User: The target is a glycosyltransferase from Alphaproteobacteria.

Target sequence: MKRTLIIMIKEPRPGRVKTRLGRDIGVLPATWWFRHQSARLIRSLRDPRWQIVLAVAPDLAVRSKVWPADLPRWPQGQGDLGARMKRMLKSATGPVCLIGADIPGITRNHISRAFSALGNHDAVFGPAADGGYWLAGAKHPSRLPQDMFEDVRWSSEHALADTLNTLPGWRIALTDTLQDVDTATDLPRR

Starting minibinder: MRKKVRVSEADIAEMRRDAREFLRELGADESDDDAVIDRMVRVGIALMELEASGLSPEDYTYFAN

Folding the sequences together gives this model.
């Protein structure tokens, strides 16, 4: 079965992405930066071991010229974040991993390890240091529970734990932890 | 302190091209305004250097755009 890497990405419009960053550096620079860095991320994650699919929002962004024309685009659809993530995961027919478009430092090795974990597990998550996660994946996405992601406290330190509670009895792997803002408590002083 | 990563001339040229294209796509005459483009590039350089030193803006945590 072909591996699918889904990248959830909003169309980069002023005032609709990176709004907190925009307050500090201006709306246009923040929007431009999101667009620039997401393009670099997409390019850096291209690999023959998986097919990248862009899960886009709003739905009409399937027509946007901002992203590479050779990559398939799926509309995220309506609903909260959990509903959209579940819909995107269930649209894949083989092993699937799903990430956001704005987390720095994701490499092809990170993605490869996440897919490898699905060899012996039903699902995989990449923890973030703050209690969230940067990656969610499933070996057999058609089998995901109807109520996956229900009642998850998004944008909080509880997001990963709440998500795991929606998968009772599943064999879950945790892969690399990202969002390592700085483990430099013992950095050399040079 | 982590090694500093220098932003290359190639990265700067790419940022400048992307910034110009971005403004043009918004339909603004300012696509040719070097001062606006220079500001965007300076912001991009600062943000790349921040990320390379292991720090990131708060907006980078998880699926919550």
């Amino acid at each position: 079965m072909k591996r699918t890497l889904i990248i959830m990405i909003k169309e980069p419009r002023p005032g609709r992405v990176k709004t907190r960053l925009g307050r500090d550096i201006g709306v246009l620079p923040a929007t431009w930066w999101f667009r620039h860095q997401s393009a670099r991320l997409i390019r850096s994650l291209r690999d023959p071991r998986w097919q990248i699919v862009l899960a886009v929002a709003p739905d009409l962004a399937v027509r946007s010229k901002v992203w590479p024309a050779d990559l398939p685009r799926w509309p995220q659809g309506q609903g909260d974040l959990g509903a959209r993530m579940k819909r995107m995961l269930k649209s894949a027919t083989g092993p699937v991993c799903l990430i956001g478009a704005d987390i720095p430092g994701i490499t092809r090795n990170h993605i490869s390890r996440a897919f490898s974990a699905l060899g012996n597990h039903d699902a995989v998550f990449g923890p973030a240091a703050d209690g969230g996660y940067w990656l969610a994946g499933a070996k057999h996405p058609s089998r995901l529970p109807q109520d996956m992601f229900e009642d998850v406290r998004w944008s909080s330190e509880h997001a990963l734990a709440d998500t795991l509670n929606t998968l009772p009895g599943w064999r879950i792997a945790l892969t690399d932890t990202l969002q390592d803002v700085d483990t430099a408590t013992d950095l050399p002083r040079r | 302190m982590r090694k500093k990563v220098r932003v290359s001339e190639a990265d700067i040229a790419e940022m400048r091209r992307d910034a110009r294209e971005f403004l043009r796509e918004l339909g603004a005459d300012e696509s040719d305004d070097d001062a606006v483009i220079d500001r965007m590039v300076r912001v991009g350089i600062a943000l790349m250097e921040l990320e390379a030193s292991g720090l990131s803006p708060e907006d980078y945590t998880y699926f919550a755009n």

Model: All structures and outcomes here are computed predictions, unconfirmed by experiment.

User: What does Met15Gln/Gly54Trp do to the binder?

Model: It ranks worse. Met15, in the binder's first helix, lies against target Trp32, Trp33 and His36, while loop residue Gly54 grazes target Asp180 and Val181. The variant has no reliable pose, so lost hydrophobic contact and added bulk are only possible explanations.

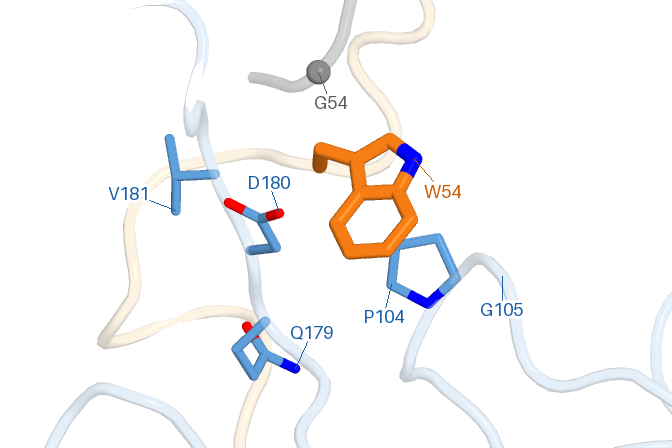
Gly54Trp laid onto the parent's pose near target Asp180 and Val181, with the old side chain gray, the new orange and target residues blue. Only one of the repeated predictions is pictured each time, with dashes for its possible hydrogen bonds; the description keeps to bonds found in a majority of the models.

User: And Glu25Lys, in the first helix?

Model: The calculation disfavors it. A salt bridge to target Arg35 gives way to neighboring positive charges, which probably repel. Binder Glu21 also loses its bridge to that arginine.

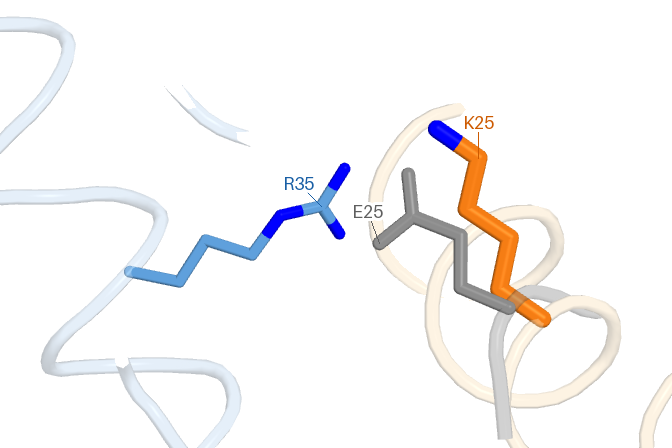
Glu25Lys beside target Arg35.

User: What about Phe22Trp/Gly54Val?

Model: This ranks worse, with no dependable pose. Phe22, in the first helix, nestles among target Leu28, Thr31, Trp32 and Arg35. Tryptophan may be too large there, but the loop swap could also be responsible.

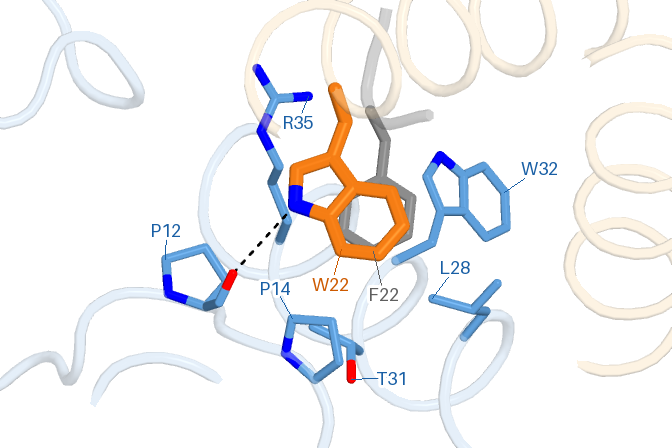
Phe22Trp among target Leu28, Thr31, Trp32 and Arg35.

User: How does Tyr62Met/Asn65Gly fare, in the binder's tail?

Model: The ranking is essentially unchanged. Tyr62 rests on target Tyr133, whereas methionine finds no lasting partner, and position 65 has none either way. The binder shifts, and its Asp59 loses bonds to target Lys18 and Arg20. Apparently those contacts are expendable.

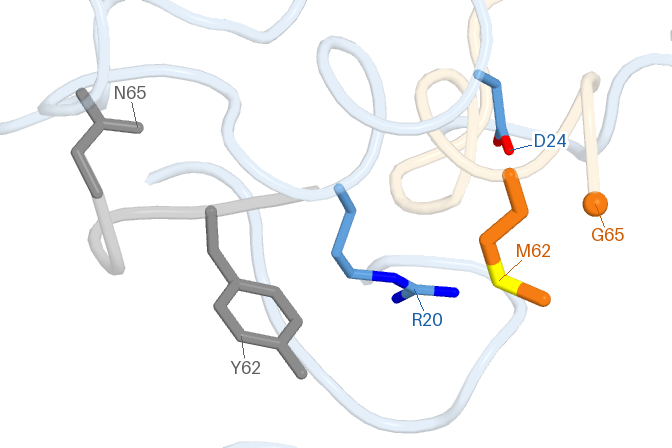
Tyr62Met/Asn65Gly, with the old binder laid onto the new pose, and target Arg20 and Asp24.

User: And Ala46Ile/Tyr62Gly?

Model: It is favored by the calculation and becomes the parent. In the second helix, isoleucine reaches target Pro188, where alanine had no steady contact. Gly62 only brushes target Ile103 and Tyr133. Binder Asp59 again loses its bonds to Lys18 and Arg20, but Leu50 meets target Ala184, and Gly54 and Ser56 form backbone hydrogen bonds with target Asp182. Added hydrophobic contact and a more flexible tail may both help.

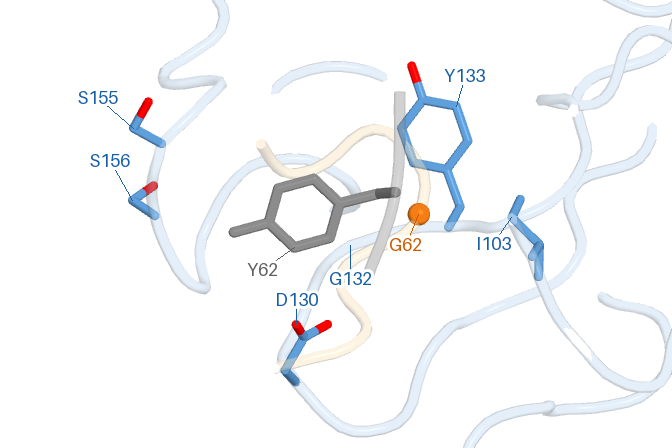
Tyr62Gly near target Ile103 and Tyr133.

User: What happens with Glu25Gln/Gly54Ala?

Model: It ranks worse than the new parent. Gln25 hydrogen-bonds to target Arg35, but the salt bridges from binder positions 18, 21 and 25 disappear. The pose moves, and Ala54 lacks glycine's backbone bond to target Asp182. Either swap could be costly.

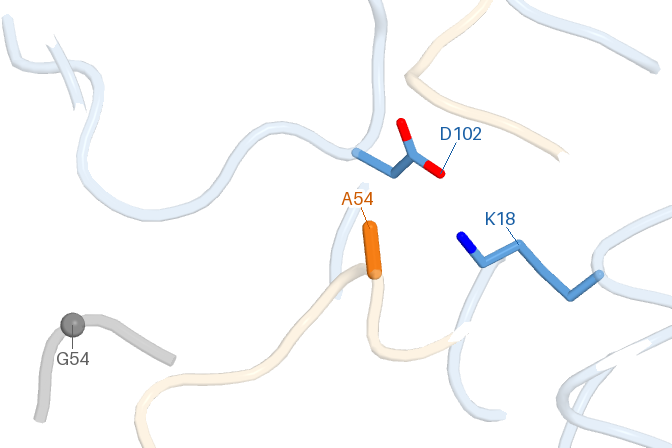
Gly54Ala near target Lys18 and Asp102, with the old binder laid onto the new pose.

User: Glu58Asp/Gly62Arg, both in the tail?

Model: The calculation disfavors the pair. Glu58 forms a salt bridge with target Lys18 that the shorter aspartate may be unable to reach, and Arg62 finds no stable partner. The shifted binder also loses contacts with target Asp182 and Ala184.

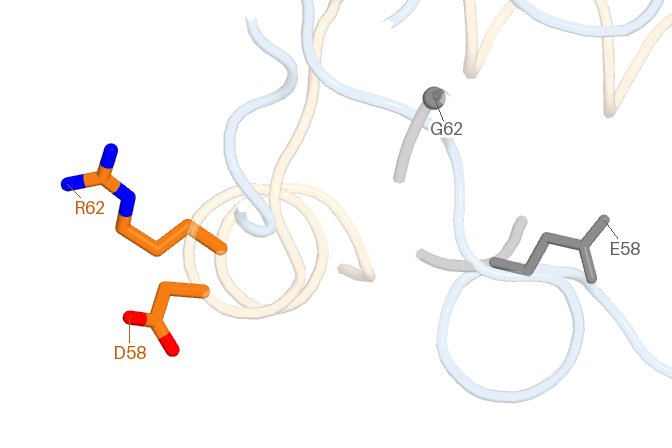
Glu58Asp/Gly62Arg, with the old binder laid onto the new pose and no target residue close enough to draw.

User: How about Pro57Val/Phe63Tyr?

Model: This variant ranks worse. In the tail, Val57 keeps proline's contact with target Leu21 but not Leu187. Phe63 fills a largely hydrophobic pocket formed by target Leu81, Met85, Leu98, Ile99, Gly100, Tyr133 and Trp134. Tyr63 has no steady contact in the altered pose, perhaps because burying its hydroxyl is costly.

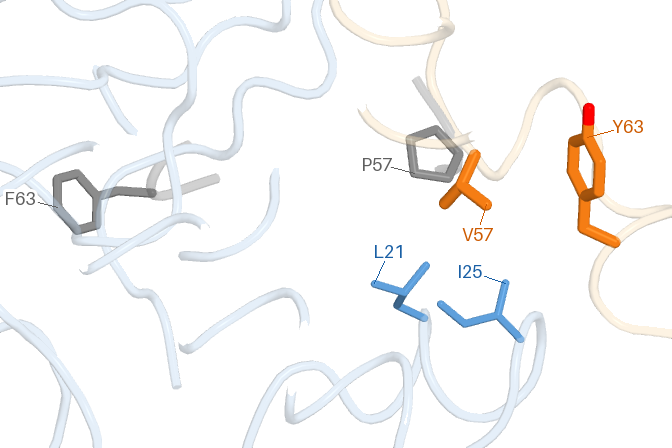
Pro57Val/Phe63Tyr with target Leu21 and Ile25, the old binder laid onto the new pose.

User: And Glu14Asn/Phe63Tyr?

Model: It ranks far worse and has no trustworthy pose. Glu14, in the first helix, touches target His36 and pairs with Arg43. Losing that charge may compound the disturbance at the pocket, though the two effects cannot be separated.

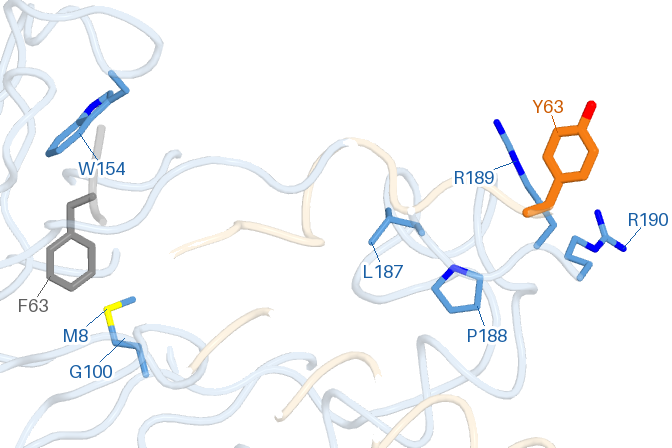
Phe63Tyr laid onto the parent's pose, near target Met8, Gly100 and Trp154.

User: What does Phe63Arg do alone?

Model: It is disfavored. Arginine keeps neither the pocket contacts nor the backbone bond to target Tyr133, and the binder shifts. This single swap suggests that the pocket prefers a nonpolar ring to a charge.

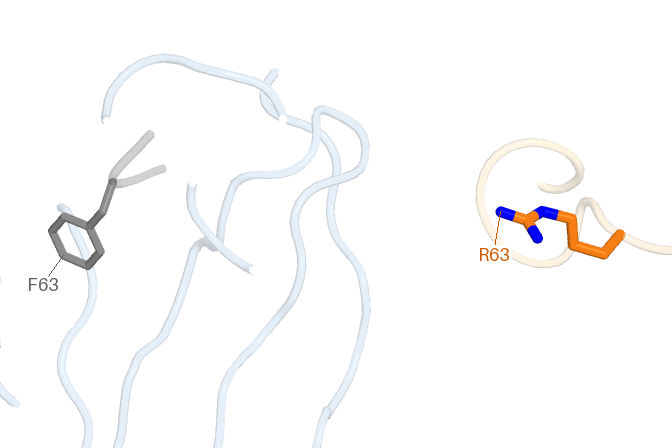
Phe63Arg, with the old binder laid onto the new pose and no target residue within drawing range.

User: Gly54Asn/Thr61Asp?

Model: A worse ranking results. The pose changes, and Asn54 loses the backbone bond to target Asp182. In the tail, Thr61 only skims target Gly132, Tyr133 and Gln179, whereas Asp61 approaches target Asp102, probably bringing repulsion.

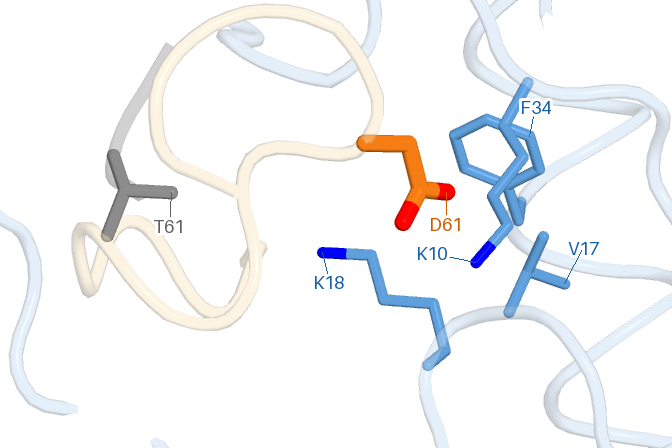
Thr61Asp near target Lys10, Val17, Lys18 and Phe34, with the old binder laid onto the new pose.

User: What of Phe22Tyr/Leu47Tyr?

Model: The calculation strongly disfavors it, and no reliable pose emerges. In the parent, Phe22 lies against target Leu28 and Trp32, and Leu47, in the second helix, against target Trp33. These hydrophobic sites may tolerate hydroxyls or extra bulk poorly.

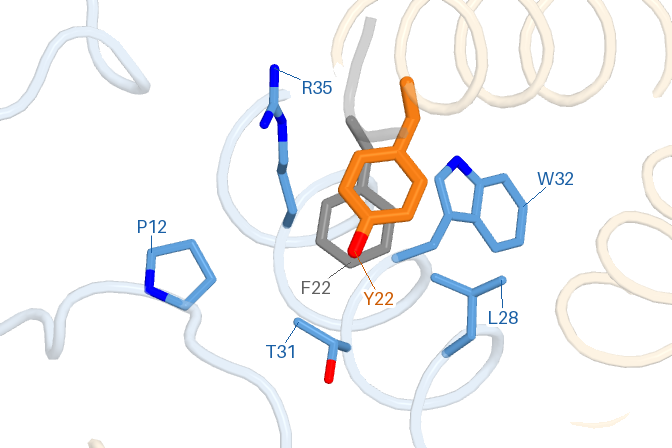
Phe22Tyr among target Leu28, Thr31, Trp32 and Arg35.

User: And Leu55Tyr, in the loop?

Model: It ranks worse. Leucine rests on target Asp182, while tyrosine lies against Thr183 and Leu187. Binder Glu58 gains contacts, but Ser56 loses its backbone bonds to target Asp182 and Ala184, and Asp59 its bond to target Thr183. The ring seems to disrupt this pairing of loops.

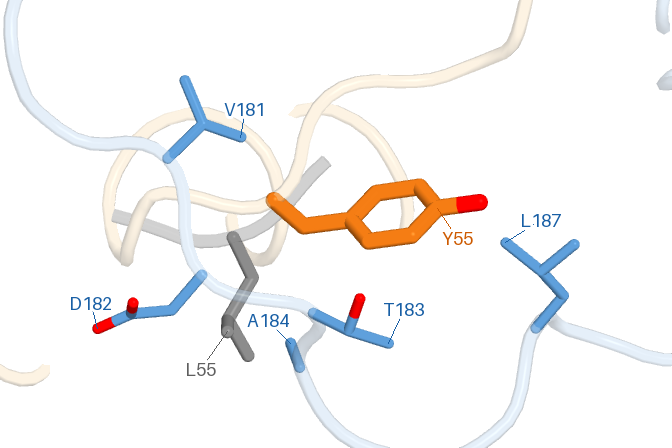
Leu55Tyr beside target Asp182, Thr183 and Leu187.

User: How does Met48Asp/Glu51Gln do, in the second helix?

Model: It ranks better, and both swaps are carried forward. Met48 simply leans on target Trp33 and Arg40, whereas aspartate hydrogen-bonds to Trp33 and His36 and forms a salt bridge with Arg40. Gln51 keeps glutamate's contacts with target Gln37 and Pro104 and adds Trp33. This polar matching plausibly outweighs some lost first-helix contacts, though neither swap is tested alone.

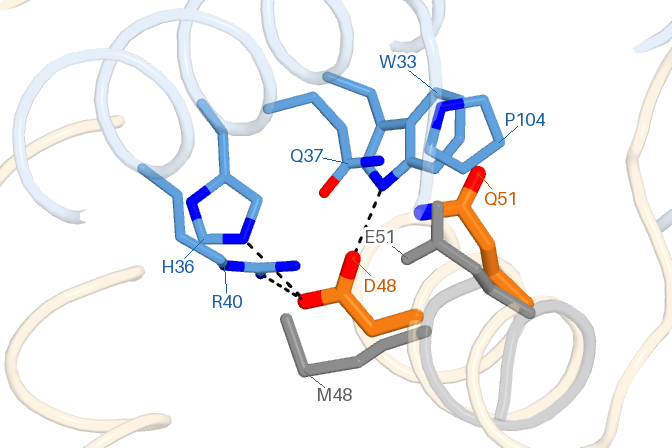
Met48Asp/Glu51Gln with target Trp33, His36, Gln37, Arg40 and Pro104.

User: What about Ala19Leu/Leu55Tyr?

Model: The pair is disfavored relative to the updated parent. In the first helix, Leu19 touches target Trp32 as alanine does. Tyr55 trades target Asp182 for a glancing contact with Leu187, and binder Ser56 again loses its bond to Asp182. That echoes the single tyrosine swap, leaving Leu19's effect uncertain.

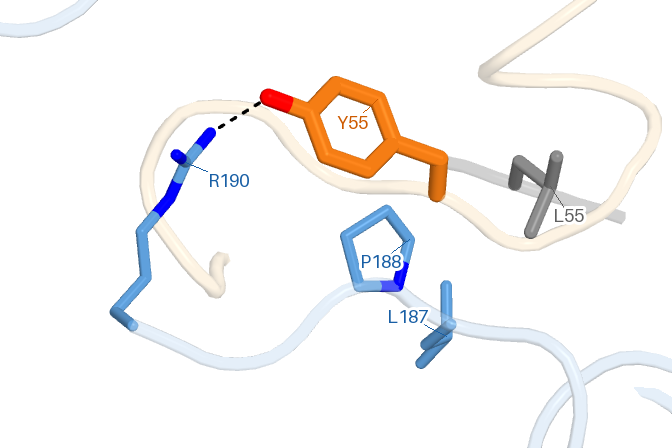
Leu55Tyr near target Leu187, Pro188 and Arg190, with the old binder laid onto the new pose.

User: And Met40Ile, in the second helix?

Model: The calculation favors it, so it is kept. Both side chains touch target Leu28, Pro29 and Trp32, so the contacts do not explain the gain. The less flexible isoleucine may simply fit more snugly.

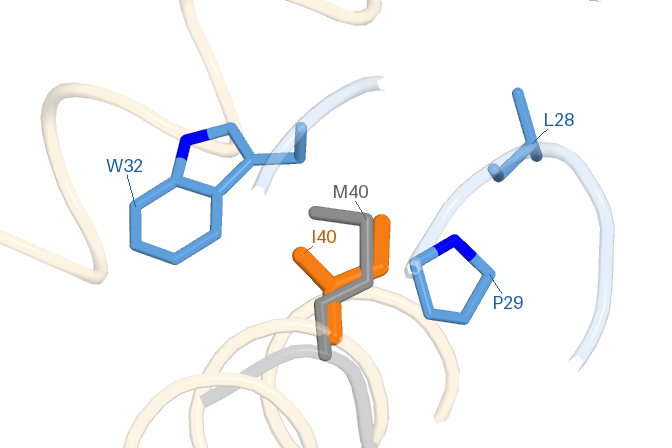
Met40Ile against target Leu28, Pro29 and Trp32.

User: Which design is best overall, and what does this target want?

Model: The best carries Met40Ile/Ala46Ile/Met48Asp/Glu51Gln/Tyr62Gly. It ranks far better than the start and has a confidently predicted interface.

Final sequence: MRKKVRVSEADIAEMRRDAREFLRELGADESDDDAVIDRIVRVGIILDELQASGLSPEDYTGFAN

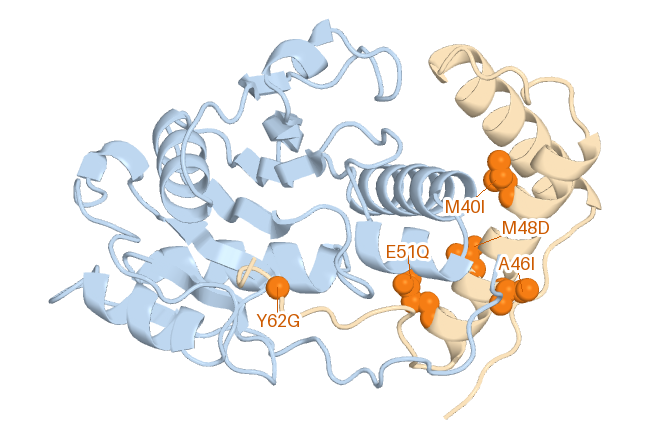
The final complex, with the target pale blue, the binder pale orange and side chains that differ from the start as orange spheres.

The predictions favor hydrophobic binder residues along the target helix bearing Leu28, Trp32 and Trp33: Met15, Phe22, Ile40 and Leu47. Ile46 adds contact with target Pro188, and Phe63 fills the pocket by target Leu98 and Trp134. Acidic Asp18 and Glu25 complement target Arg35, Asp48 complements Arg40, and neutral Gln51 bonds to Gln37.

In the binder's loop, the predictions favor keeping Gly54, Leu55 and Ser56 beside target Asp182, and Glu58 opposite target Lys18. Position 62 needs no large side chain. They argue against lysine at 25, tyrosine at 55 and arginine at 63. More tentatively, since the evidence comes from paired swaps, they discourage larger rings at 22, tyrosine at 47 or 63, aspartate at 61 and replacing Gly54.